# Nanobody replacements at the surface of a Hyphomicrobiales heme-binding protein

The nanobody studied here covers a surface of helices and adjoining loops on a heme-binding protein from Hyphomicrobiales, where leucine, methionine and alanine side chains lie among polar ones. All structures and effects described are computational predictions, and none has been measured.

Target sequence: MDEINYDDVRAAIEVTRSKAQEIGRAFSMAILDSGRNLIAFARLPGAPLGTIEAAQGKAYAAASLGMATQDIDPLVQPGAALYGMPQAHHHPFITFGGGIPFRRGGRLCGAVGVSGGSLDEDIAMATAAVRSLEQAD

Starting nanobody: EVQLVESGGGLVQAGGSLRLFCAASGFTDSNGLWAWLRQAPGKRREWVALIAPQDGQFYADSVKDRFTISRDNAKNTVSLQMNSLKPEDTAIYFCARLEPPGKLLWGQGTQVTVSS

Computed backbone of the complex, before any changes:
């Protein structure tokens, strides 16, 4: 199992911070392992309080299903097949865009969740973090 | 073309048990995201159980502790063990495979009828 080390985490947070500076956003970010345990959490000054739980809940959802939250979201809307499924979890399970799993050697290693911008901006920041985590040694 | 086929449905008395099976044919990765859903007469289709790629299992509150989803990777099948059945469990049960980016592949369904 390719365990994420501290340097991998630091690089992912730094890449995400650089992307946030480009777009003018303050964010919260969570990195979870494949068991949905918290590896790291970061919140920039000015990120709204709601981003704290949202970032963690997005990472939790992405790690739980092995899917980006933007792909889960249409399935959990009223009238959709998995409507109500997020509420079956006793952990916040947030399906808005910005939660993305990361893999090494084809194995799910965890997920990143980001909250602080628009959904597209959160996705862009989480994507940068995931790309960093998937490319690290 | 990937096809999902449900089996194991039937008539059972309240309090009884039944096991449903879902077999995939054509092509699929057995370690994917699978779900069981059901549709009772006059009601919308609702999810019942879900098994994730890392064998995480999730259940609707209405079936929790009575139903168990499992997979057999060697046979490319998913099953639903249903215990302590109630008349309210009467429905057509569908197997589904969730494909990125959020597409759902469906089986034809199998009828489960629970008599009082």
């Amino acid at each position: 199992m390719d365990e994420i080390n501290y340097d991998d985490v630091r690089a992912a947070i730094e890449v995400t911070r650089s992307k946030a500076q480009e777009i003018g956003r303050a964010f919260s970010m969570a990195i979870l392992d494949s068991g949905r345990n918290l590896i790291a959490f970061a919140r920039l000054p000015g990120a709204p309080l709601g981003t704290i739980e949202a970032a963690q809940g997005k990472a939790y959802a992405a790690a739980s299903l092995g899917m980006a939250t933007q792909d889960i979201d249409p399935l959990v809307q009223p009238g959709a097949a998995l409507y109500g499924m997020p509420q079956a979890h006793h952990h916040p399970f947030i399906t808005f865009g910005g939660g993305i799993p990361f893999r090494r050697g084809g194995r799910l290693c965890g997920a990143v969740g980001v909250s602080g911008g628009s959904l597209d901006e959160d996705i862009a920041m989480a994507t940068a973090a995931v790309r960093s985590l998937e490319q690290a040694d | 073309e990937v096809q999902l086929v449900e089996s194991g449905g039937g008539l059972v008395q309240a309090g009884g048990s039944l096991r449903l099976f879902c077999a995939a044919s054509g092509f699929t990765d057995s370690n994917g995201l699978w779900a069981w859903l059901r549709q009772a007469p006059g009601k919308r289709r609702e999810w019942v159980a879900l098994i994730a790629p890392q064998d995480g299992q999730f259940y609707a509150d209405s079936v929790k502790d009575r139903f168990t989803i499992s997979r057999d990777n060697a046979k490319n099948t998913v099953s639903l063990q249903m215990n302590s059945l109630k008349p309210e469990d009467t429905a057509i049960y569908f197997c589904a495979r969730l494909e990125p980016p959020g597409k759902l592949l469906w089986g034809q369904g199998t009828q489960v009828t629970v008599s009082s």

Numbering runs sequentially along each chain, without an antibody numbering scheme. In the starting model, binder L33 and A52 rest on target L65, while binder Q54, F58 and L98 meet target L108, H89 and L75, respectively. The framework also takes part: its L37 and W106 contact target A81, and its W47 lies across target L82, M85 and A88.

Each mutant carries one replacement in the binder and is compared with the reference, the best design up to that point.

## CDR1 and CDR2 around target L65 and H89

The mutant L50P alters a CDR2 leucine that only grazes target L65 and L82. It is predicted to weaken binding greatly, and the complex has no reliable pose. Proline removes a backbone NH and restricts the chain, so it may distort the strand that supports the neighboring contact residues.

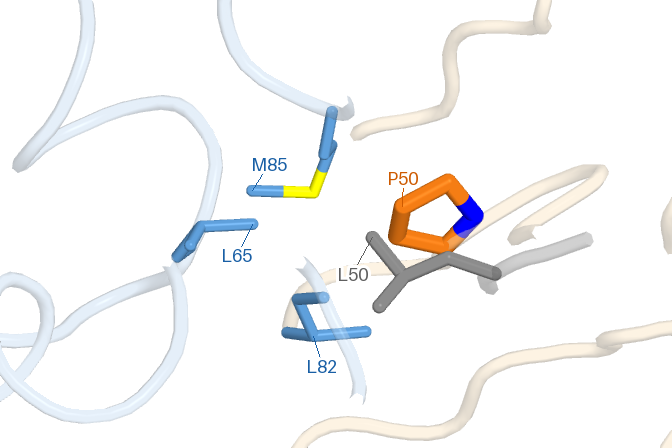
L50P near target L65, L82 and M85, with the old side chain in gray, the new one in orange and target residues in blue. Here and below, any dashes link polar atoms that lie close in one sampled model; the discussion ignores those that don't recur across predictions.

In CDR1, L33E replaces the leucine resting on target L65 with glutamate. Predicted affinity falls sharply. The binder cannot be placed with confidence, so the new contacts are unknown, but a negative charge beside a hydrophobic side chain would plausibly be costly to strip of water.

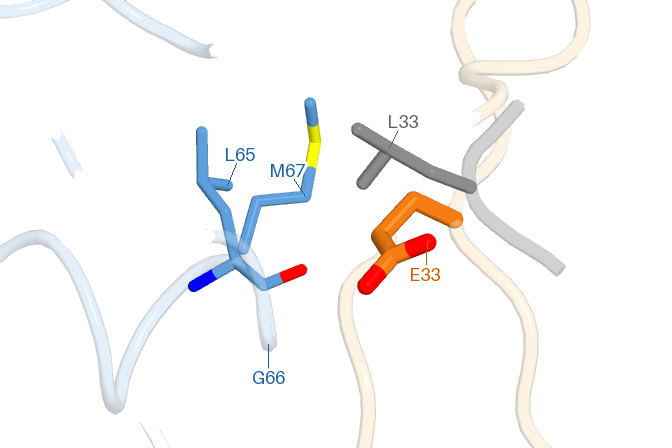
L33E alongside target L65, G66 and M67.

F58R exchanges the CDR2 ring lying against target H89 for arginine. This mutant is predicted to bind worse, again without a dependable pose. A flexible cation is probably a poor substitute for a flat ring against histidine, and the nearby target R36 may repel it. The starting design remains the reference.

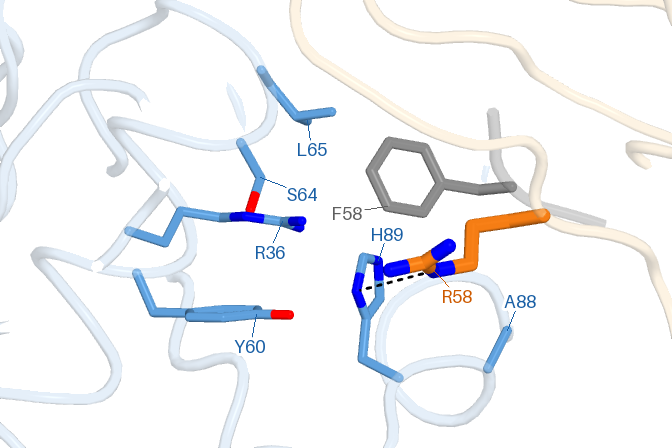
F58R among target R36, Y60, S64, L65, A88 and H89.

G56L adds a side chain to a CDR2 glycine that has no persistent contact with the target. The replacement is predicted to strengthen binding. The leucine settles against target R36 and S64, and binder P53 gains contact with target L65, although binder Q54 leaves target L108. The likely benefit is that leucine covers previously unused surface, perhaps including the aliphatic stem of the arginine. G56L is carried forward as the new reference.

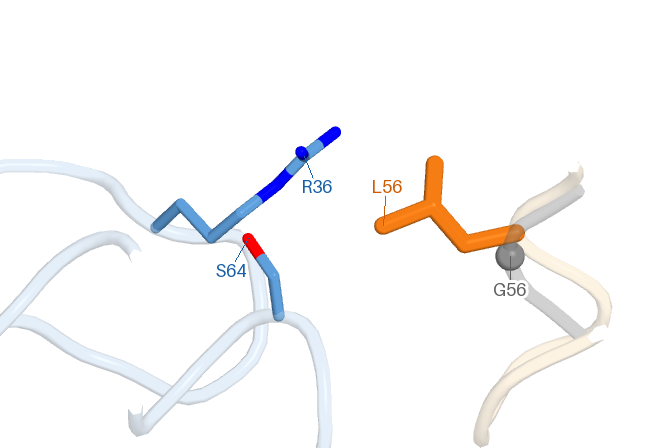
G56L with target R36 and S64.

L33Q puts a neutral amide in place of the CDR1 leucine that contacts target L65. Predicted affinity is essentially unchanged, and the reference keeps leucine. The glutamine forms a hydrogen bond to the backbone of target L65 and lies against target M67. Glutamine and glutamate are similar in shape, which suggests that the difficulty with L33E is its charge, although the two are tested in different backgrounds.

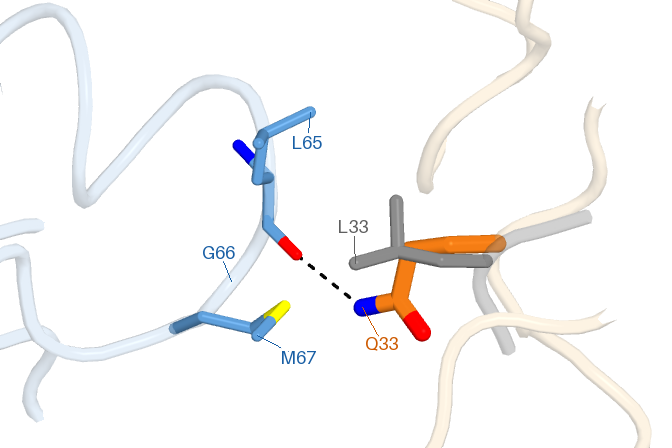
L33Q beside target L65, G66 and M67.

## CDR3 near target L75 and the flanks of CDR2

G102L enlarges a CDR3 glycine that lightly brushes target M67, D71 and L75. The modelled interaction stays about as strong as that of the reference. The leucine reaches target D71, while binder P53 loses target L65. A hydrocarbon against an aspartate probably offers little, and the lost contact may cancel any gain.

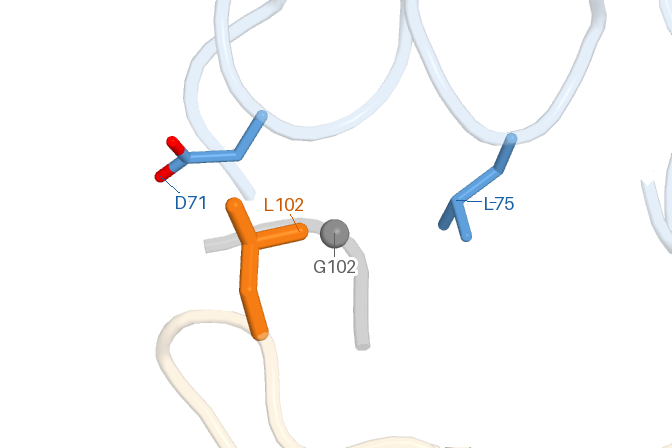
G102L close to target D71 and L75.

Q54G removes a CDR2 side chain that now makes only a glancing contact with target S34. Binding is predicted to be much the same. The glycine has no lasting partner, and binder L50 slips off target L82. The glutamine thus appears to contribute little, and it is left in place.

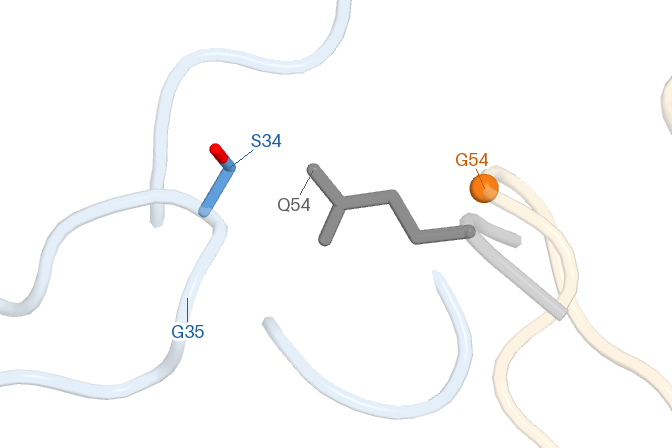
Q54G next to target S34 and G35.

L50Y introduces an aromatic ring where the reference leucine sits against target L82. The modelled interaction gets weaker, even though the tyrosine contacts target L65 and M85 and forms a hydrogen bond to target H89. Position 50 no longer rests on target L82, binder A52 loses target L65, and binder P53 picks up target L108. The ring may be too large for this space, displacing CDR2 at a cost that its new contacts do not repay.

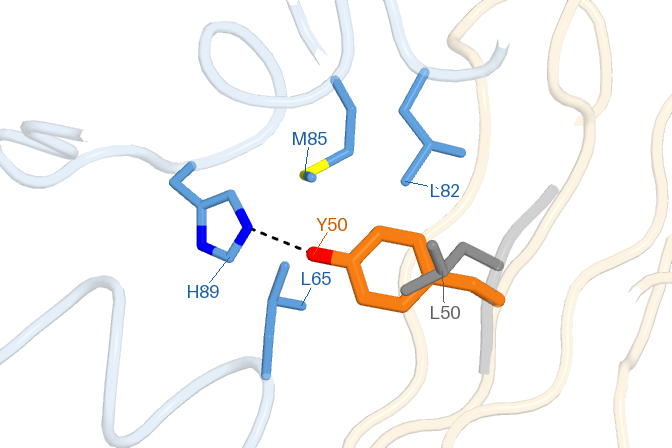
L50Y surrounded by target L65, L82, M85 and H89.

In CDR3, L104Y replaces a leucine in contact with target L75. The mutant is predicted to bind about as well as the reference and is not retained. Tyrosine keeps that contact, extends to target A80 and A81, and forms a hydrogen bond to the backbone of the latter. Binder P100 gains target M67 and D71, but binder L98 loses target L75, so the loop seems to trade one set of contacts for another.

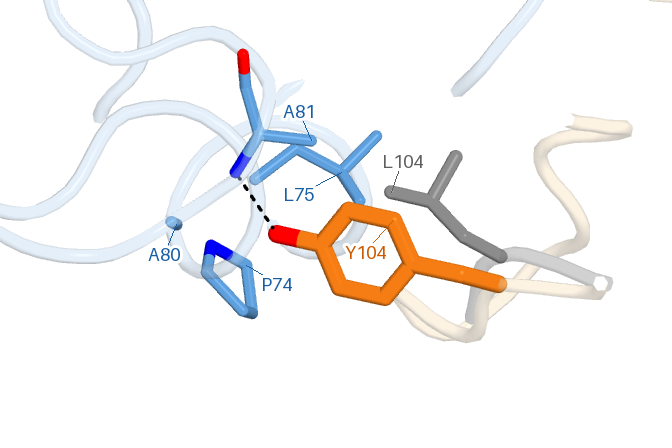
L104Y with target P74, L75, A80 and A81.

K103E reverses the charge of a CDR3 lysine that has no regular target partner. Predicted affinity holds steady. The glutamate likewise stays clear of the target, as expected for a side chain that probably faces solvent.

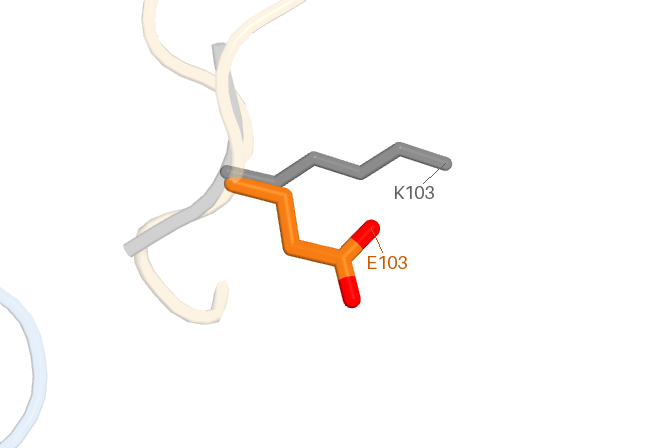
K103E, with no target residue near enough to be drawn.

Q54L makes the CDR2 residue skimming target S34 hydrophobic. No appreciable change in binding is predicted. Leucine sits more firmly against the serine, but such a small polar partner presumably offers little nonpolar area to bury.

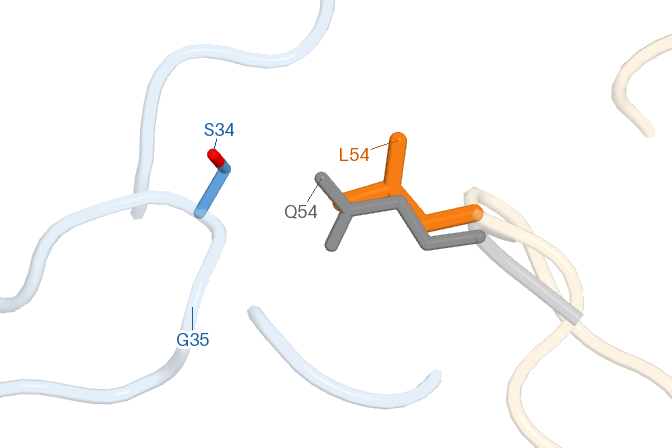
Q54L facing target S34 and G35.

G102F places a ring at the CDR3 glycine bordering target M67, D71 and L75. The modelled interaction is neither stronger nor weaker. Phenylalanine contacts target D71 and L75, and binder W47 gains target G84. As with leucine here, binder P53 loses target L65, so bulk at this position may shift the binder without improving its overall fit. The reference still differs from the start only by G56L.

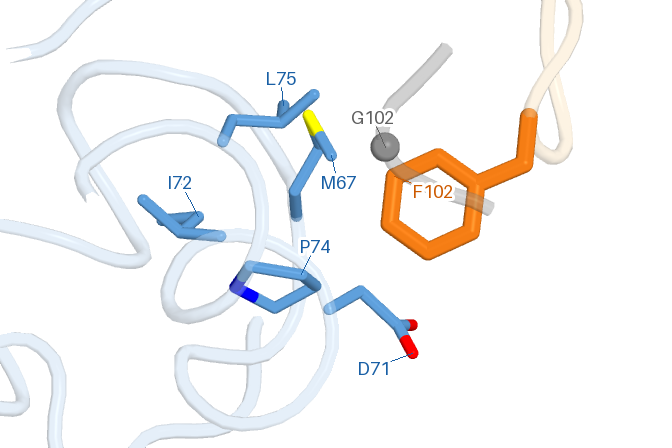
G102F near target M67, D71, I72, P74 and L75, with the old binder superimposed on the new pose.

## CDR2 beside target L82 and S34

L50I moves the branch point of the side chain that meets target L82. Predicted affinity is about level with the reference, which is kept. Isoleucine preserves the contact. Binder A52 and P53 both lose target L65, while binder N31 meets target R103 and forms a hydrogen bond with it. Taken with the proline and tyrosine mutants, this suggests that position 50 suits a medium-sized aliphatic residue that leaves the backbone undisturbed.

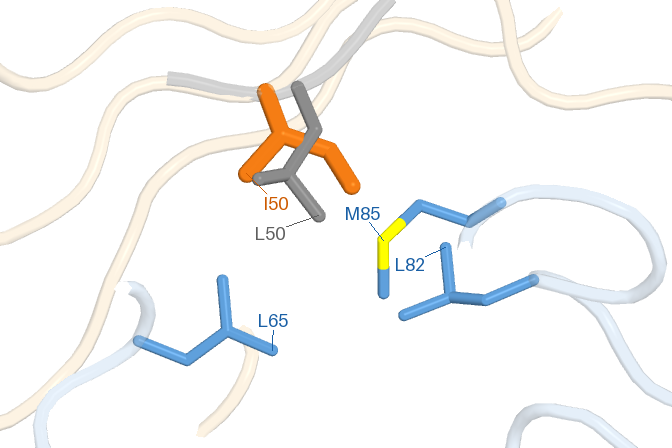
L50I amid target L65, L82 and M85.

Q54T shortens the CDR2 side chain at the fringe of target S34. This mutant is predicted to bind comparably and is not adopted. Threonine leans on target S64 and forms a hydrogen bond to its backbone, and binder W47, L56 and F58 gain target G84, H89 and M85, respectively. The contacts do not explain why no benefit follows, but the result matches the tolerance of glycine and leucine here.

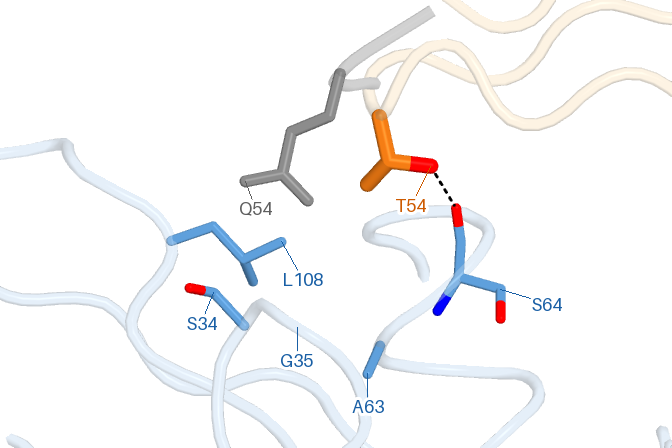
Q54T with target S34, G35, A63, S64 and L108.

## CDR3 and CDR1 between target D71 and L82

L104K brings a positive charge to the CDR3 position resting on target L75. The modelled interaction is little altered. Lysine maintains the contact, probably through its methylene groups. As in the tyrosine mutant, binder P100 gains target D71 and binder L98 loses target L75. The site seems open enough to accept either polar end group.

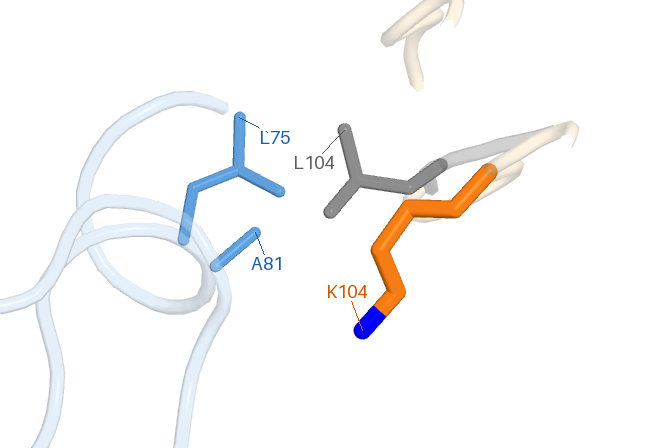
L104K by target L75 and A81.

K103N removes the charge from the CDR3 lysine that stands clear of the target. Predicted binding is again similar, and the reference is unchanged. Asparagine finds no stable partner, and binder L50 loses target L82. Positive, negative and neutral residues all appear acceptable at position 103.

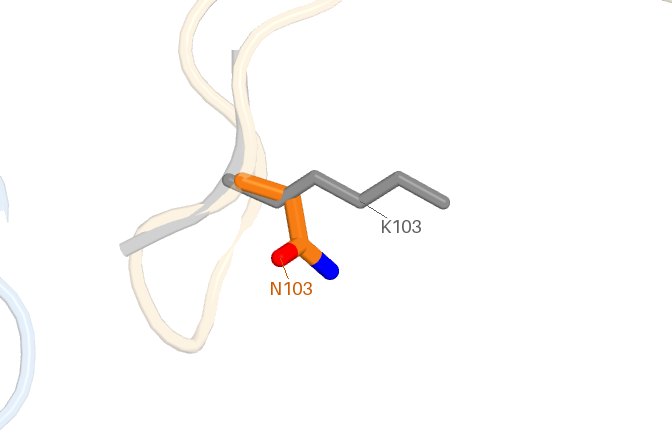
K103N, shown without target residues because none lies close enough.

P100K replaces a CDR3 proline that just reaches target D71. Predicted affinity rises, and this mutant, which also carries G56L, becomes the reference. The lysine itself makes no consistent target contact. Instead, binder P101 comes to rest on target D71, and binder L98 leaves target L75. Removing the proline may let the loop settle more favorably, or the charge may attract the aspartate from a distance, but the contacts establish neither explanation.

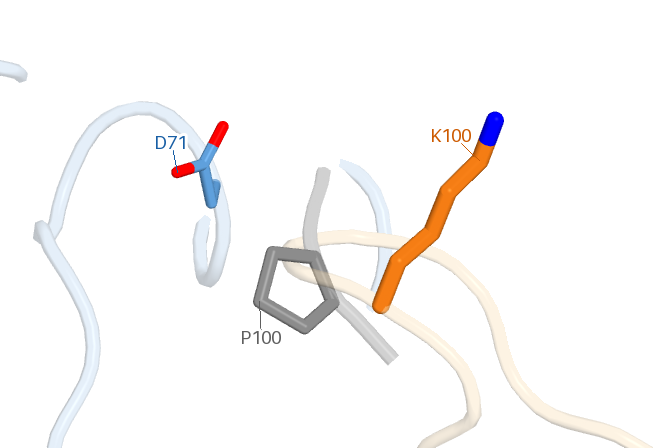
P100K in the vicinity of target D71.

A35W substitutes a large ring for a CDR1 alanine in marginal contact with target L82. It is predicted to weaken binding and is not carried forward. Tryptophan lies against target L82, as does binder L104, and binder L33 gains target M67. However, binder L50 loses target L82 and binder A52 loses target L65. The ring probably crowds the center of the interface and pushes CDR2 aside.

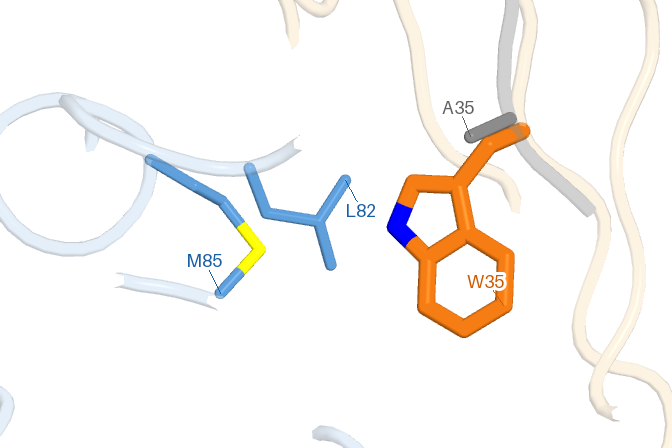
A35W with target L82 and M85.

## The whole interface

The best design combines G56L and P100K. It is predicted to bind far better than the starting nanobody, and its interface is modelled with moderate confidence.

Final nanobody: EVQLVESGGGLVQAGGSLRLFCAASGFTDSNGLWAWLRQAPGKRREWVALIAPQDLQFYADSVKDRFTISRDNAKNTVSLQMNSLKPEDTAIYFCARLEKPGKLLWGQGTQVTVSS

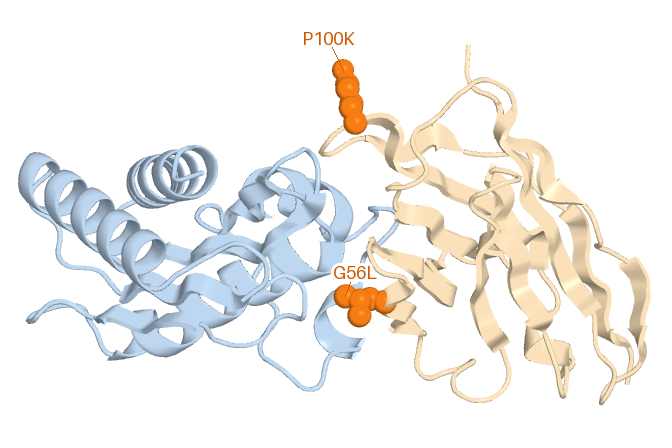
The final complex, with the target in pale blue, the binder in pale orange and the side chains that differ from the start as orange spheres.

The predictions favor a largely nonpolar binder face over target L65 and the stretch from A81 to H89. Binder L33, A52 and P53 cover target L65, binder L50 meets target L82, and binder F58 lies against target H89. Framework W47 spans target L82, G84, M85 and A88, and framework L37 and W106 flank target A81, although these framework residues are not tested by replacement.

Within this face, the models prefer leucine or isoleucine at binder position 50, an uncharged residue such as leucine or glutamine at 33, phenylalanine over arginine at 58, and alanine over tryptophan at 35. At the edges, they favor leucine at 56, against target R36 and S64, and lysine over proline at 100, in a CDR3 whose L98, P101 and L104 meet target M67, D71 and L75, respectively. Binder positions 54, 102, 103 and 104 accept every replacement tried, without a predicted gain even where contacts are added.

The predictions argue against proline at binder position 50, glutamate beside target L65, arginine in place of the ring at target H89, and large aromatic side chains at binder positions 35 and 50, where room near target L82 appears limited.